Student: The target is a DNA-binding CsgD family transcriptional regulator from Rhizobiaceae, with this sequence: MSPTDSQFRHRRNSAAPDLSAIELRCLALAAEGRTPGQIVLETDLPLPRVAEALSGAMEKLEARNITGAVSRAALLKLI

The starting nanobody is: QVQLQESGGGLVQPGGSLRLSCAASGTGARLYSVGWYRQAPGKERELVASITLSGRTKYAESVEGRFTISRDNVKNTLYLQMNSLKPEDTAMYYCRDDIFGSWGQGTQVTVSS

Backbone model:
């Protein structure tokens, strides 16, 4: 008898994108209305690091802007 | 703030090719998530192609197979190679940075015999 009842032989390892800790932190601050400059001030991360994190989050969430990334992340309960 | 400048537009015959460039400038200027948009007279501005920081690309259906977006991270320059141009490709072409919401001033592409 098979130990699994599931037919998910090709199951994806993740239903949600794997955002890094820095990506999640920057995106969470953006969700609270912070601009990239304000995120710099709150995190002490350099602006290039913040912009790279937001861009990476947008790419992983398949969003075309920060607002779309925030909305998608909230729907997926990542933030 | 990133400032963007497009170039490379011009008049070309149907079937011809053009290569557009978009240079980023300003203190610490760098391209992140960027794309090319176009606006024809009487129409809304539409996405033509986009490229992420990691190099993943997306294209509008109307240009797929004919246009190629690319980036040079050393020169902080975004490119659009446009081949097999058609009269319906006539438009003002803009580049945009999706992180800061910056737009260039645009470069005109006219495809006419």
């Amino acid at each position: 008898m098979s130990p699994t009842d599931s037919q998910f032989r090709h199951r994806r390892n993740s239903a949600a994108p794997d955002l890094s800790a820095i990506e999640l932190r920057c995106l969470a601050l953006a969700a609270e209305g912070r601009t990239p400059g304000q995120i710099v001030l709150e995190t002490d991360l350099p602006l290039p690091r913040v912009a790279e994190a937001l861009s990476g989050a947008m790419e992983k969430l398949e969003a075309r802007n920060i607002t779309g990334a925030v909305s998608r992340a909230a729907l997926l309960k990542l933030i | 703030q990133v400032q963007l400048q497009e170039s490379g537009g011009g008049l070309v015959q149907p079937g011809g090719s053009l290569r557009l460039s978009c240079a980023a400038s300003g203190t610490g200027a760098r391209l992140y998530s960027v794309g090319w948009y176009r606006q024809a007279p009487g129409k809304e501005r539409e996405l033509v192609a986009s490229i992420t920081l990691s190099g993943r690309t997306k294209y509008a259906e109307s240009v797929e197979g004919r246009f190629t977006i690319s980036r040079d991270n050393v020169k902080n320059t975004l490119y659009l190679q446009m081949n097999s141009l058609k009269p319906e490709d006539t438009a003002m072409y803009y580049c945009r940075d999706d992180i800061f919401g910056s737009w260039g001033q645009g470069t005109q592409v006219t495809v006419s015999s």

Tutor: All structures and outcomes here are computed predictions, untested by experiment.

Student: The first candidate puts alanine in place of Leu53 and lysine in place of Ser54 in the binder's CDR2 loop, numbering each chain sequentially. What do the old residues touch, and how does it fare?

Tutor: The starting design has no reliable placement on the target, so none of its residues has known partners. The pair is disfavored by the calculation. Its placement is also uncertain, leaving no contacts to explain why.

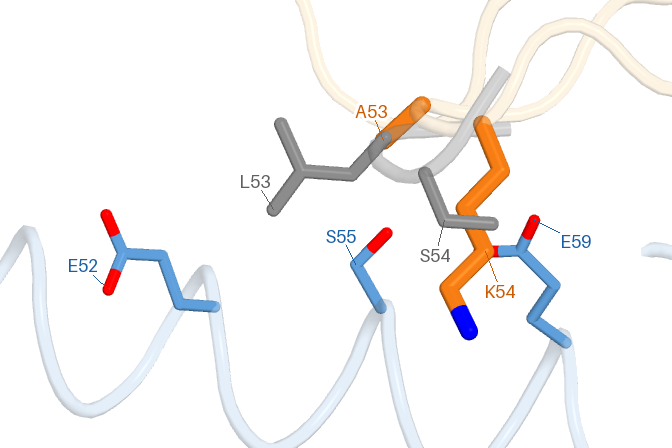
Alanine and lysine in place of binder Leu53 and Ser54, with target Glu52, Ser55 and Glu59; old side chains are gray, new ones orange and target residues blue. The close-ups each come from a single predicted structure, whose polar contacts are dashed; the discussion ignores those that don't recur across predictions.

Student: What about arginine in place of Leu53?

Tutor: That is expected to hurt. A hydrophobic side chain becomes a positive one, and no clear binding mode appears.

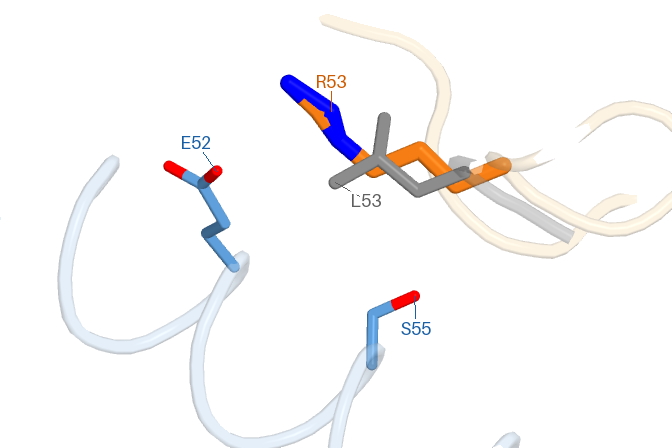
Arginine in place of binder Leu53, with target Glu52 and Ser55.

Student: And arginine in place of Tyr32, in CDR1?

Tutor: The calculation disfavors it. Trading the ring for a flexible, charged chain leaves the binder's position unresolved.

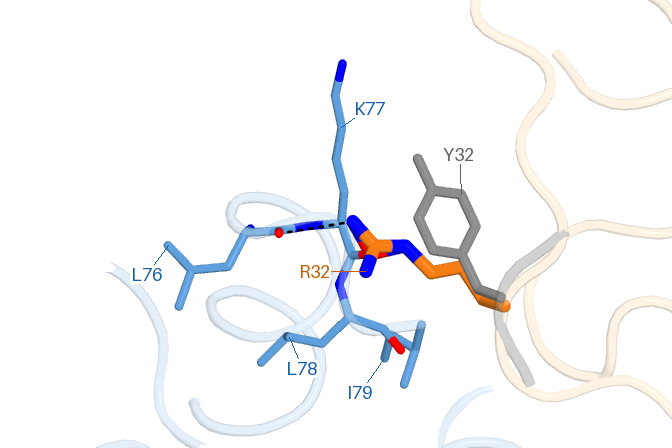
Arginine in place of binder Tyr32, old binder overlaid on the new pose, with target Leu76 through Ile79.

Student: Suppose arginine in place of Tyr32 comes with arginine in place of Asp98, in CDR3.

Tutor: Together they are expected to hurt relative to the start. The loops become considerably more positive without settling on a site.

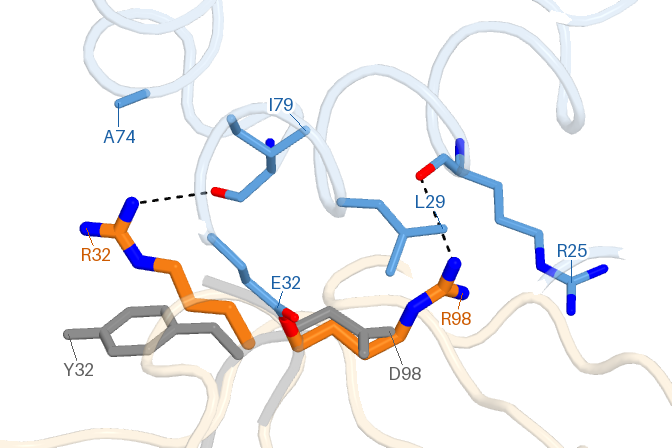
Arginines in place of binder Tyr32 and Asp98, old binder overlaid, with target Arg25, Leu29 and Glu32.

Student: How does isoleucine in place of Tyr32 do?

Tutor: It is disfavored too. The branched hydrocarbon yields no dependable pose, so the cause is unclear.

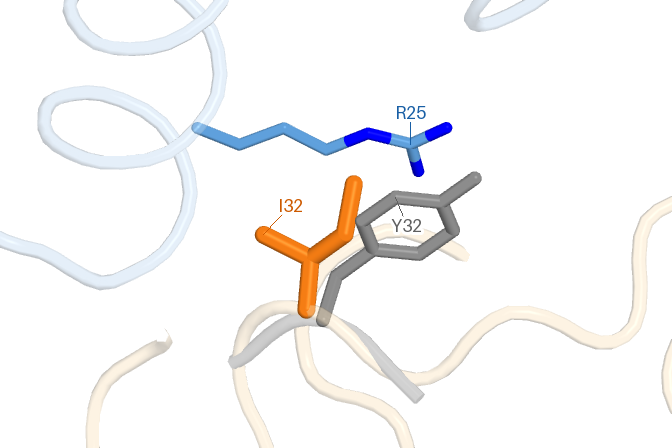
Isoleucine in place of binder Tyr32, old binder overlaid, with target Arg25.

Student: Next is asparagine in place of Leu53 with lysine in place of Ile99, in CDR3.

Tutor: This candidate is expected to hurt. Both positions lose hydrophobic character, but neither substitution can be blamed alone.

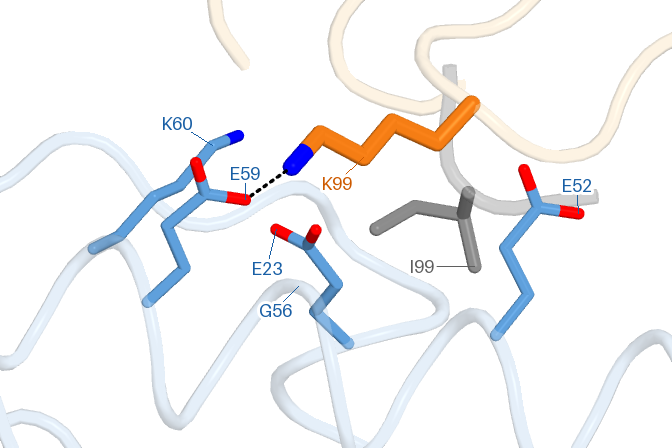
Lysine in place of binder Ile99, old binder overlaid, with target Glu23, Glu52 and Glu59.

Student: What of asparagine in place of Ser54 with serine in place of Ile99?

Tutor: The calculation disfavors the pair. CDR3 gives up nonpolar bulk, though the docking is too doubtful to say whether that matters.

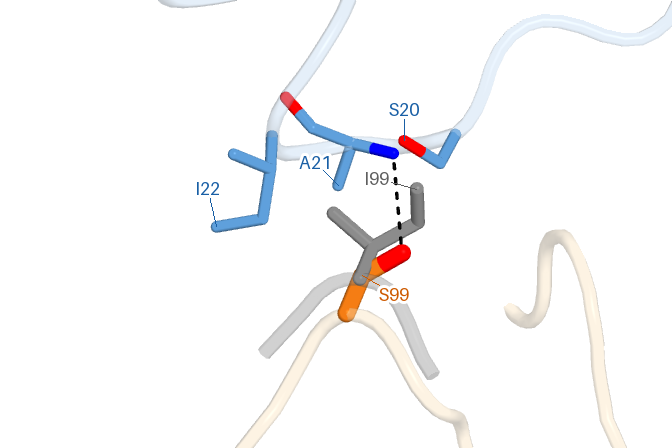
Serine in place of binder Ile99, old binder overlaid, with target Ser20, Ala21 and Ile22.

Student: And phenylalanine in place of Tyr32 with tyrosine in place of Phe100?

Tutor: That is expected to hurt. Both rings remain, with a hydroxyl removed in CDR1 and added in CDR3, and the pose stays ambiguous.

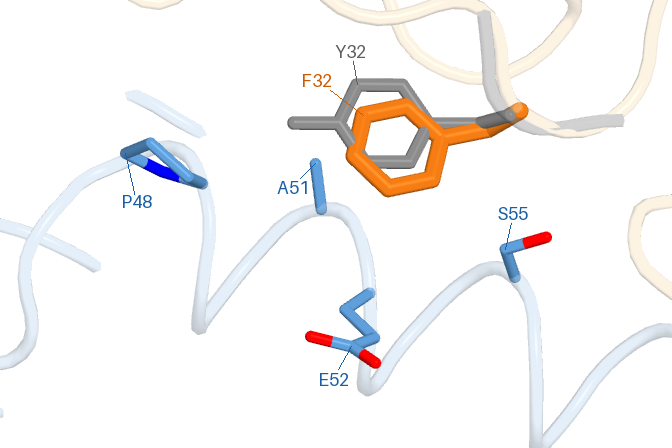
Phenylalanine in place of binder Tyr32, with target Pro48, Ala51 and Glu52.

Student: What does threonine in place of Asp98 do?

Tutor: It is disfavored by the calculation. Removing this negative charge produces no trustworthy interface.

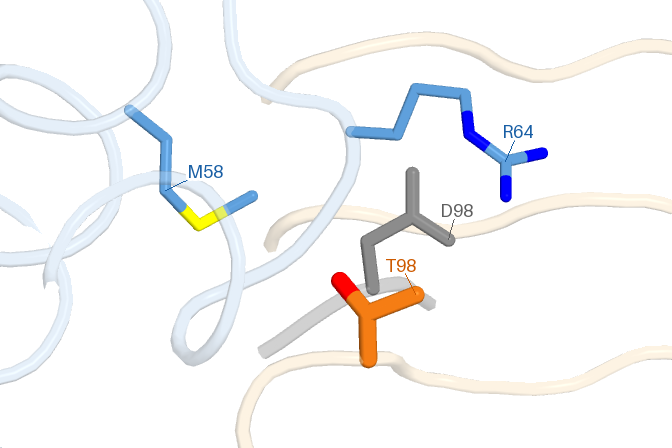
Threonine in place of binder Asp98, with target Met58 and Arg64.

Student: How about methionine in place of Leu53?

Tutor: The calculation is roughly indifferent, so the start remains the running best. Met53 lies against target Glu52 and Ser55, but that packing brings no clear advantage.

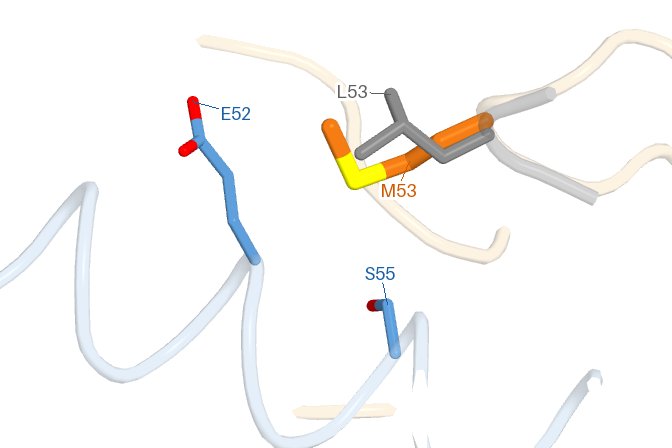
Methionine in place of binder Leu53, with target Glu52 and Ser55.

Student: And asparagine in place of Ser54, on its own?

Tutor: It is expected to hurt. The larger polar side chain has no reliable contacts from which to infer a reason.

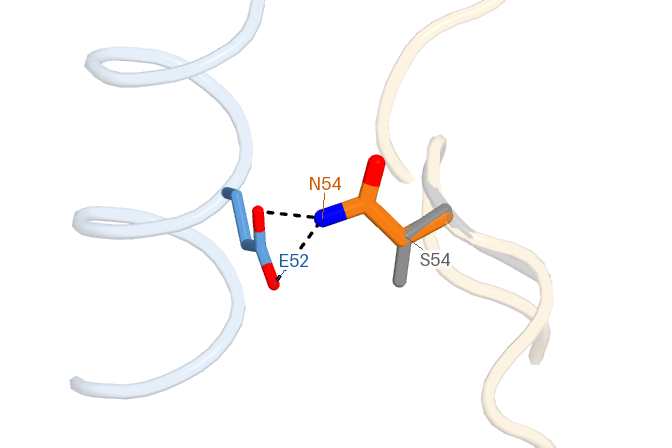
Asparagine in place of binder Ser54, old binder overlaid, with target Glu52.

Student: What happens with arginine in place of Ser54?

Tutor: The calculation disfavors it. Arginine can pair with glutamates in principle, but no convincing arrangement emerges.

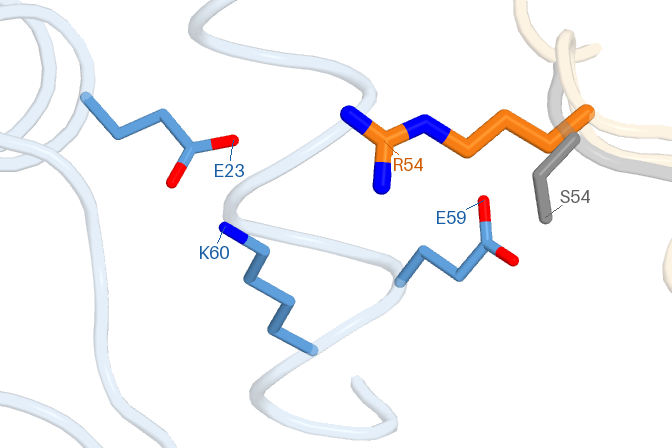
Arginine in place of binder Ser54, with target Glu23, Glu59 and Lys60.

Student: Next is threonine in place of Phe100.

Tutor: That is expected to hurt. Losing a large aromatic surface may be the cost, though the uncertain pose cannot confirm it.

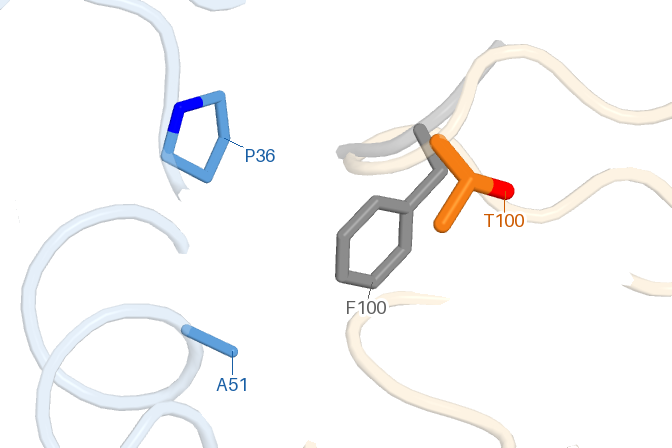
Threonine in place of binder Phe100, with target Pro36 and Ala51.

Student: What about tyrosine in place of Thr52, in CDR2?

Tutor: It is strongly favored by the calculation and becomes the running best. The binder now has a defined pose, with Tyr52 resting against target Met58 and Glu59 and hydrogen bonding to the backbone of target Ala63. Tyrosine reaches much farther than threonine, so its ring probably covers the end of the target helix while its hydroxyl engages the following loop.

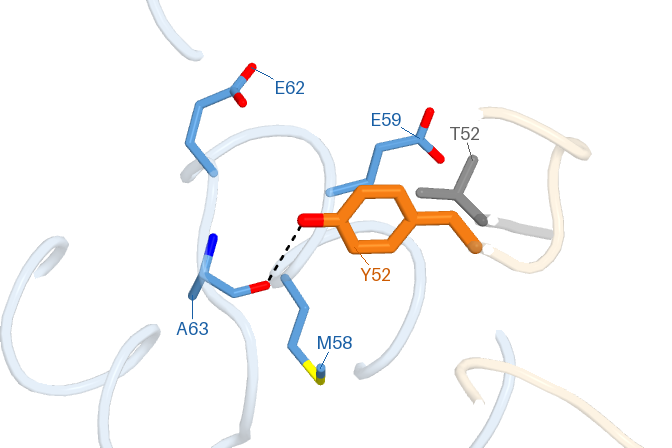
Tyrosine in place of binder Thr52, with target Met58, Glu59, Glu62 and Ala63.

Student: Keeping Tyr52, the next candidate has isoleucine in place of Leu53, which now contacts target Glu52.

Tutor: This is expected to help, and it is carried forward. Ile53 touches both Glu52 and Ser55 on the target helix. Elsewhere, the backbone of binder Ser54 gains a hydrogen bond to target Glu59, binder Arg96 bonds to the backbone of target Arg64, and binder Asp98 meets target Met58. Hydrogen bonds from binder Ser33 to target Ser55 and from binder Tyr52 to target Ala63 are lost. Isoleucine branches closer to the backbone than leucine and may seat the loop differently, so the benefit could be spread across the interface.

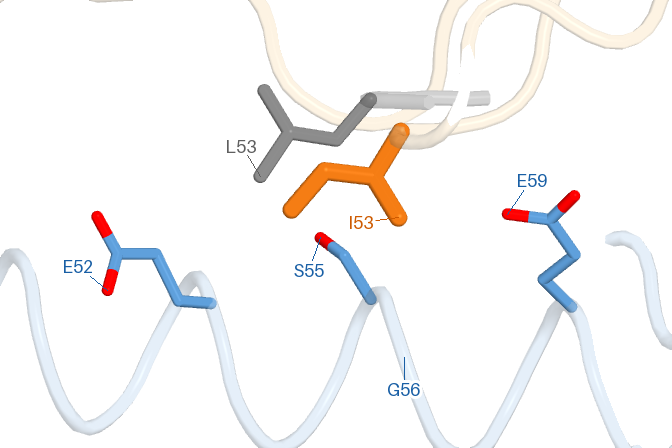
Isoleucine in place of binder Leu53, with target Glu52, Ser55, Gly56 and Glu59.

Student: Then come lysine in place of Arg96 and valine in place of Ile99, both in CDR3. Arg96 bonds to the backbone of target Arg64, and Ile99 sits against target Leu54, Ser55 and Met58.

Tutor: The calculation favors the pair, and both join the running best. Lys96 preserves the backbone hydrogen bond, while Val99 contacts target Ala51 instead of isoleucine's partners. Smaller side chains may let CDR3 fit more comfortably, but the contacts do not clearly explain the gain, and neither substitution can take the credit alone.

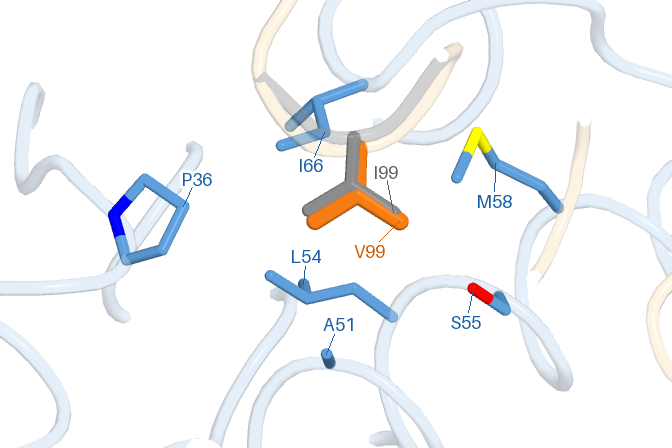
Valine in place of binder Ile99, with target Ala51, Leu54, Ser55 and Met58.

Student: What about tryptophan in place of Ser50, a CDR2 residue that only grazes target Arg64?

Tutor: It is expected to hurt, so serine stays. Trp50 does pack against target Arg64, but its bulk may disturb a region where other binder residues already meet that arginine. Added contact need not mean a better fit.

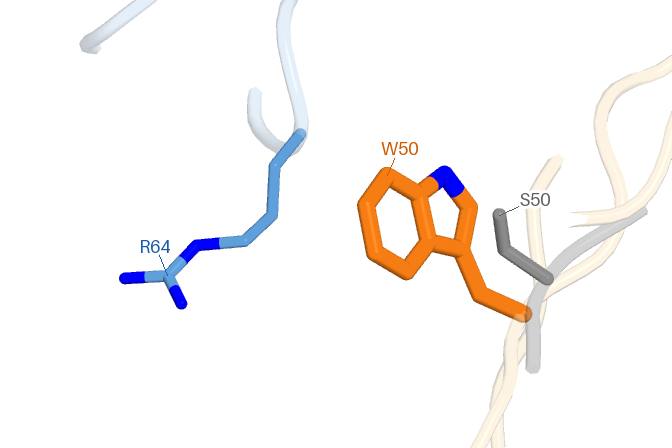
Tryptophan in place of binder Ser50, with target Arg64.

Student: And glycine in place of Tyr52? In the running best, that tyrosine lies against target Glu59 and Arg64 and hydrogen bonds to the latter.

Tutor: The calculation strongly disfavors it, and tyrosine is kept. Gly52 scarcely reaches target Glu59, and binder Arg56 and Lys58 lose their salt bridges to target Glu62. The backbone of binder Ile53 gains a hydrogen bond to target Glu59, and binder Val99 meets target Ser55, but these do not compensate. The ring likely provides packing of its own and also holds CDR2 where its charged residues can pair.

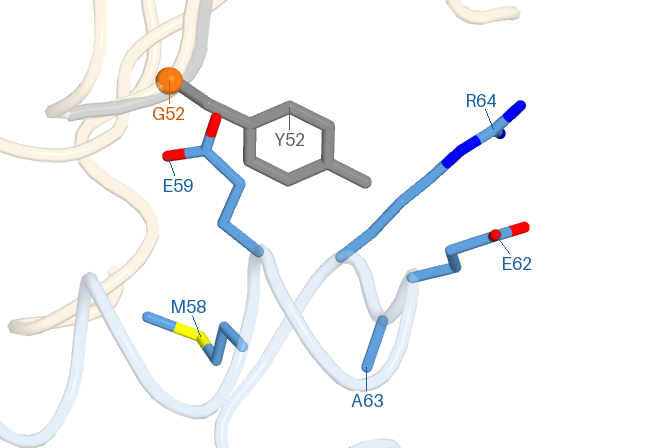
Glycine in place of binder Tyr52, with target Glu59, Glu62 and Arg64.

Student: Which design is best overall?

Tutor: The one with tyrosine in place of Thr52, isoleucine in place of Leu53, lysine in place of Arg96 and valine in place of Ile99. It is strongly favored over the start, and its interface is predicted with confidence. Its sequence is: QVQLQESGGGLVQPGGSLRLSCAASGTGARLYSVGWYRQAPGKERELVASIYISGRTKYAESVEGRFTISRDNVKNTLYLQMNSLKPEDTAMYYCKDDVFGSWGQGTQVTVSS

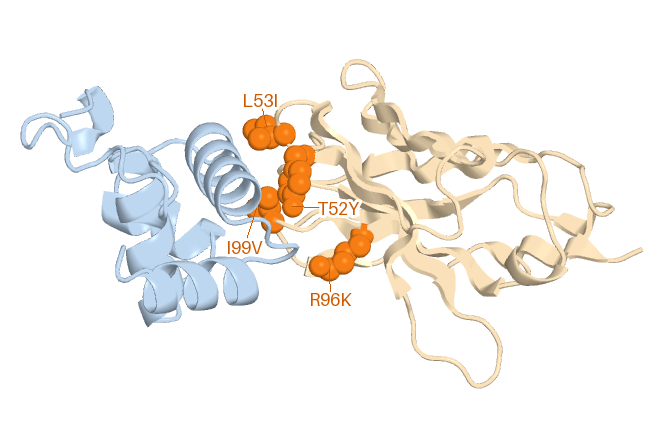
The whole final complex, with the target pale blue, the binder pale orange and side chains that differ from the start as orange spheres.

Student: So what does this target want from a binder?

Tutor: The predictions favor covering the target helix around Ala51 to Glu59 and the loop that follows. The clearest preference is for tyrosine at binder position 52, offering a ring and a hydroxyl where helix meets loop. Beside it, isoleucine is favored over leucine at position 53.

In the modelled interface, polar CDR2 residues answer the target's acidic patch: binder Ser54 hydrogen bonds to target Glu59, binder Arg56 pairs with target Glu59 and Glu62, and binder Lys58 pairs with target Glu62, despite sitting near the target's like-charged Arg64. Packing comes from binder Tyr32 on target Ala51 and Glu52, binder Phe100 on target Pro36 and Leu47, binder Asp98 on target Met58 and Arg64, and the binder's framework Leu47 on that same arginine. Lys96 as a hydrogen bond donor and Val99 as a small hydrophobe are favored together.

The predictions argue against stripping the side chain from binder position 52 or putting tryptophan at 50. Candidates adding positive charge at 32, 53, 54, 98 or 99, or replacing Phe100, are also disfavored, though only in designs lacking Tyr52 and a settled pose, so those warnings are less certain.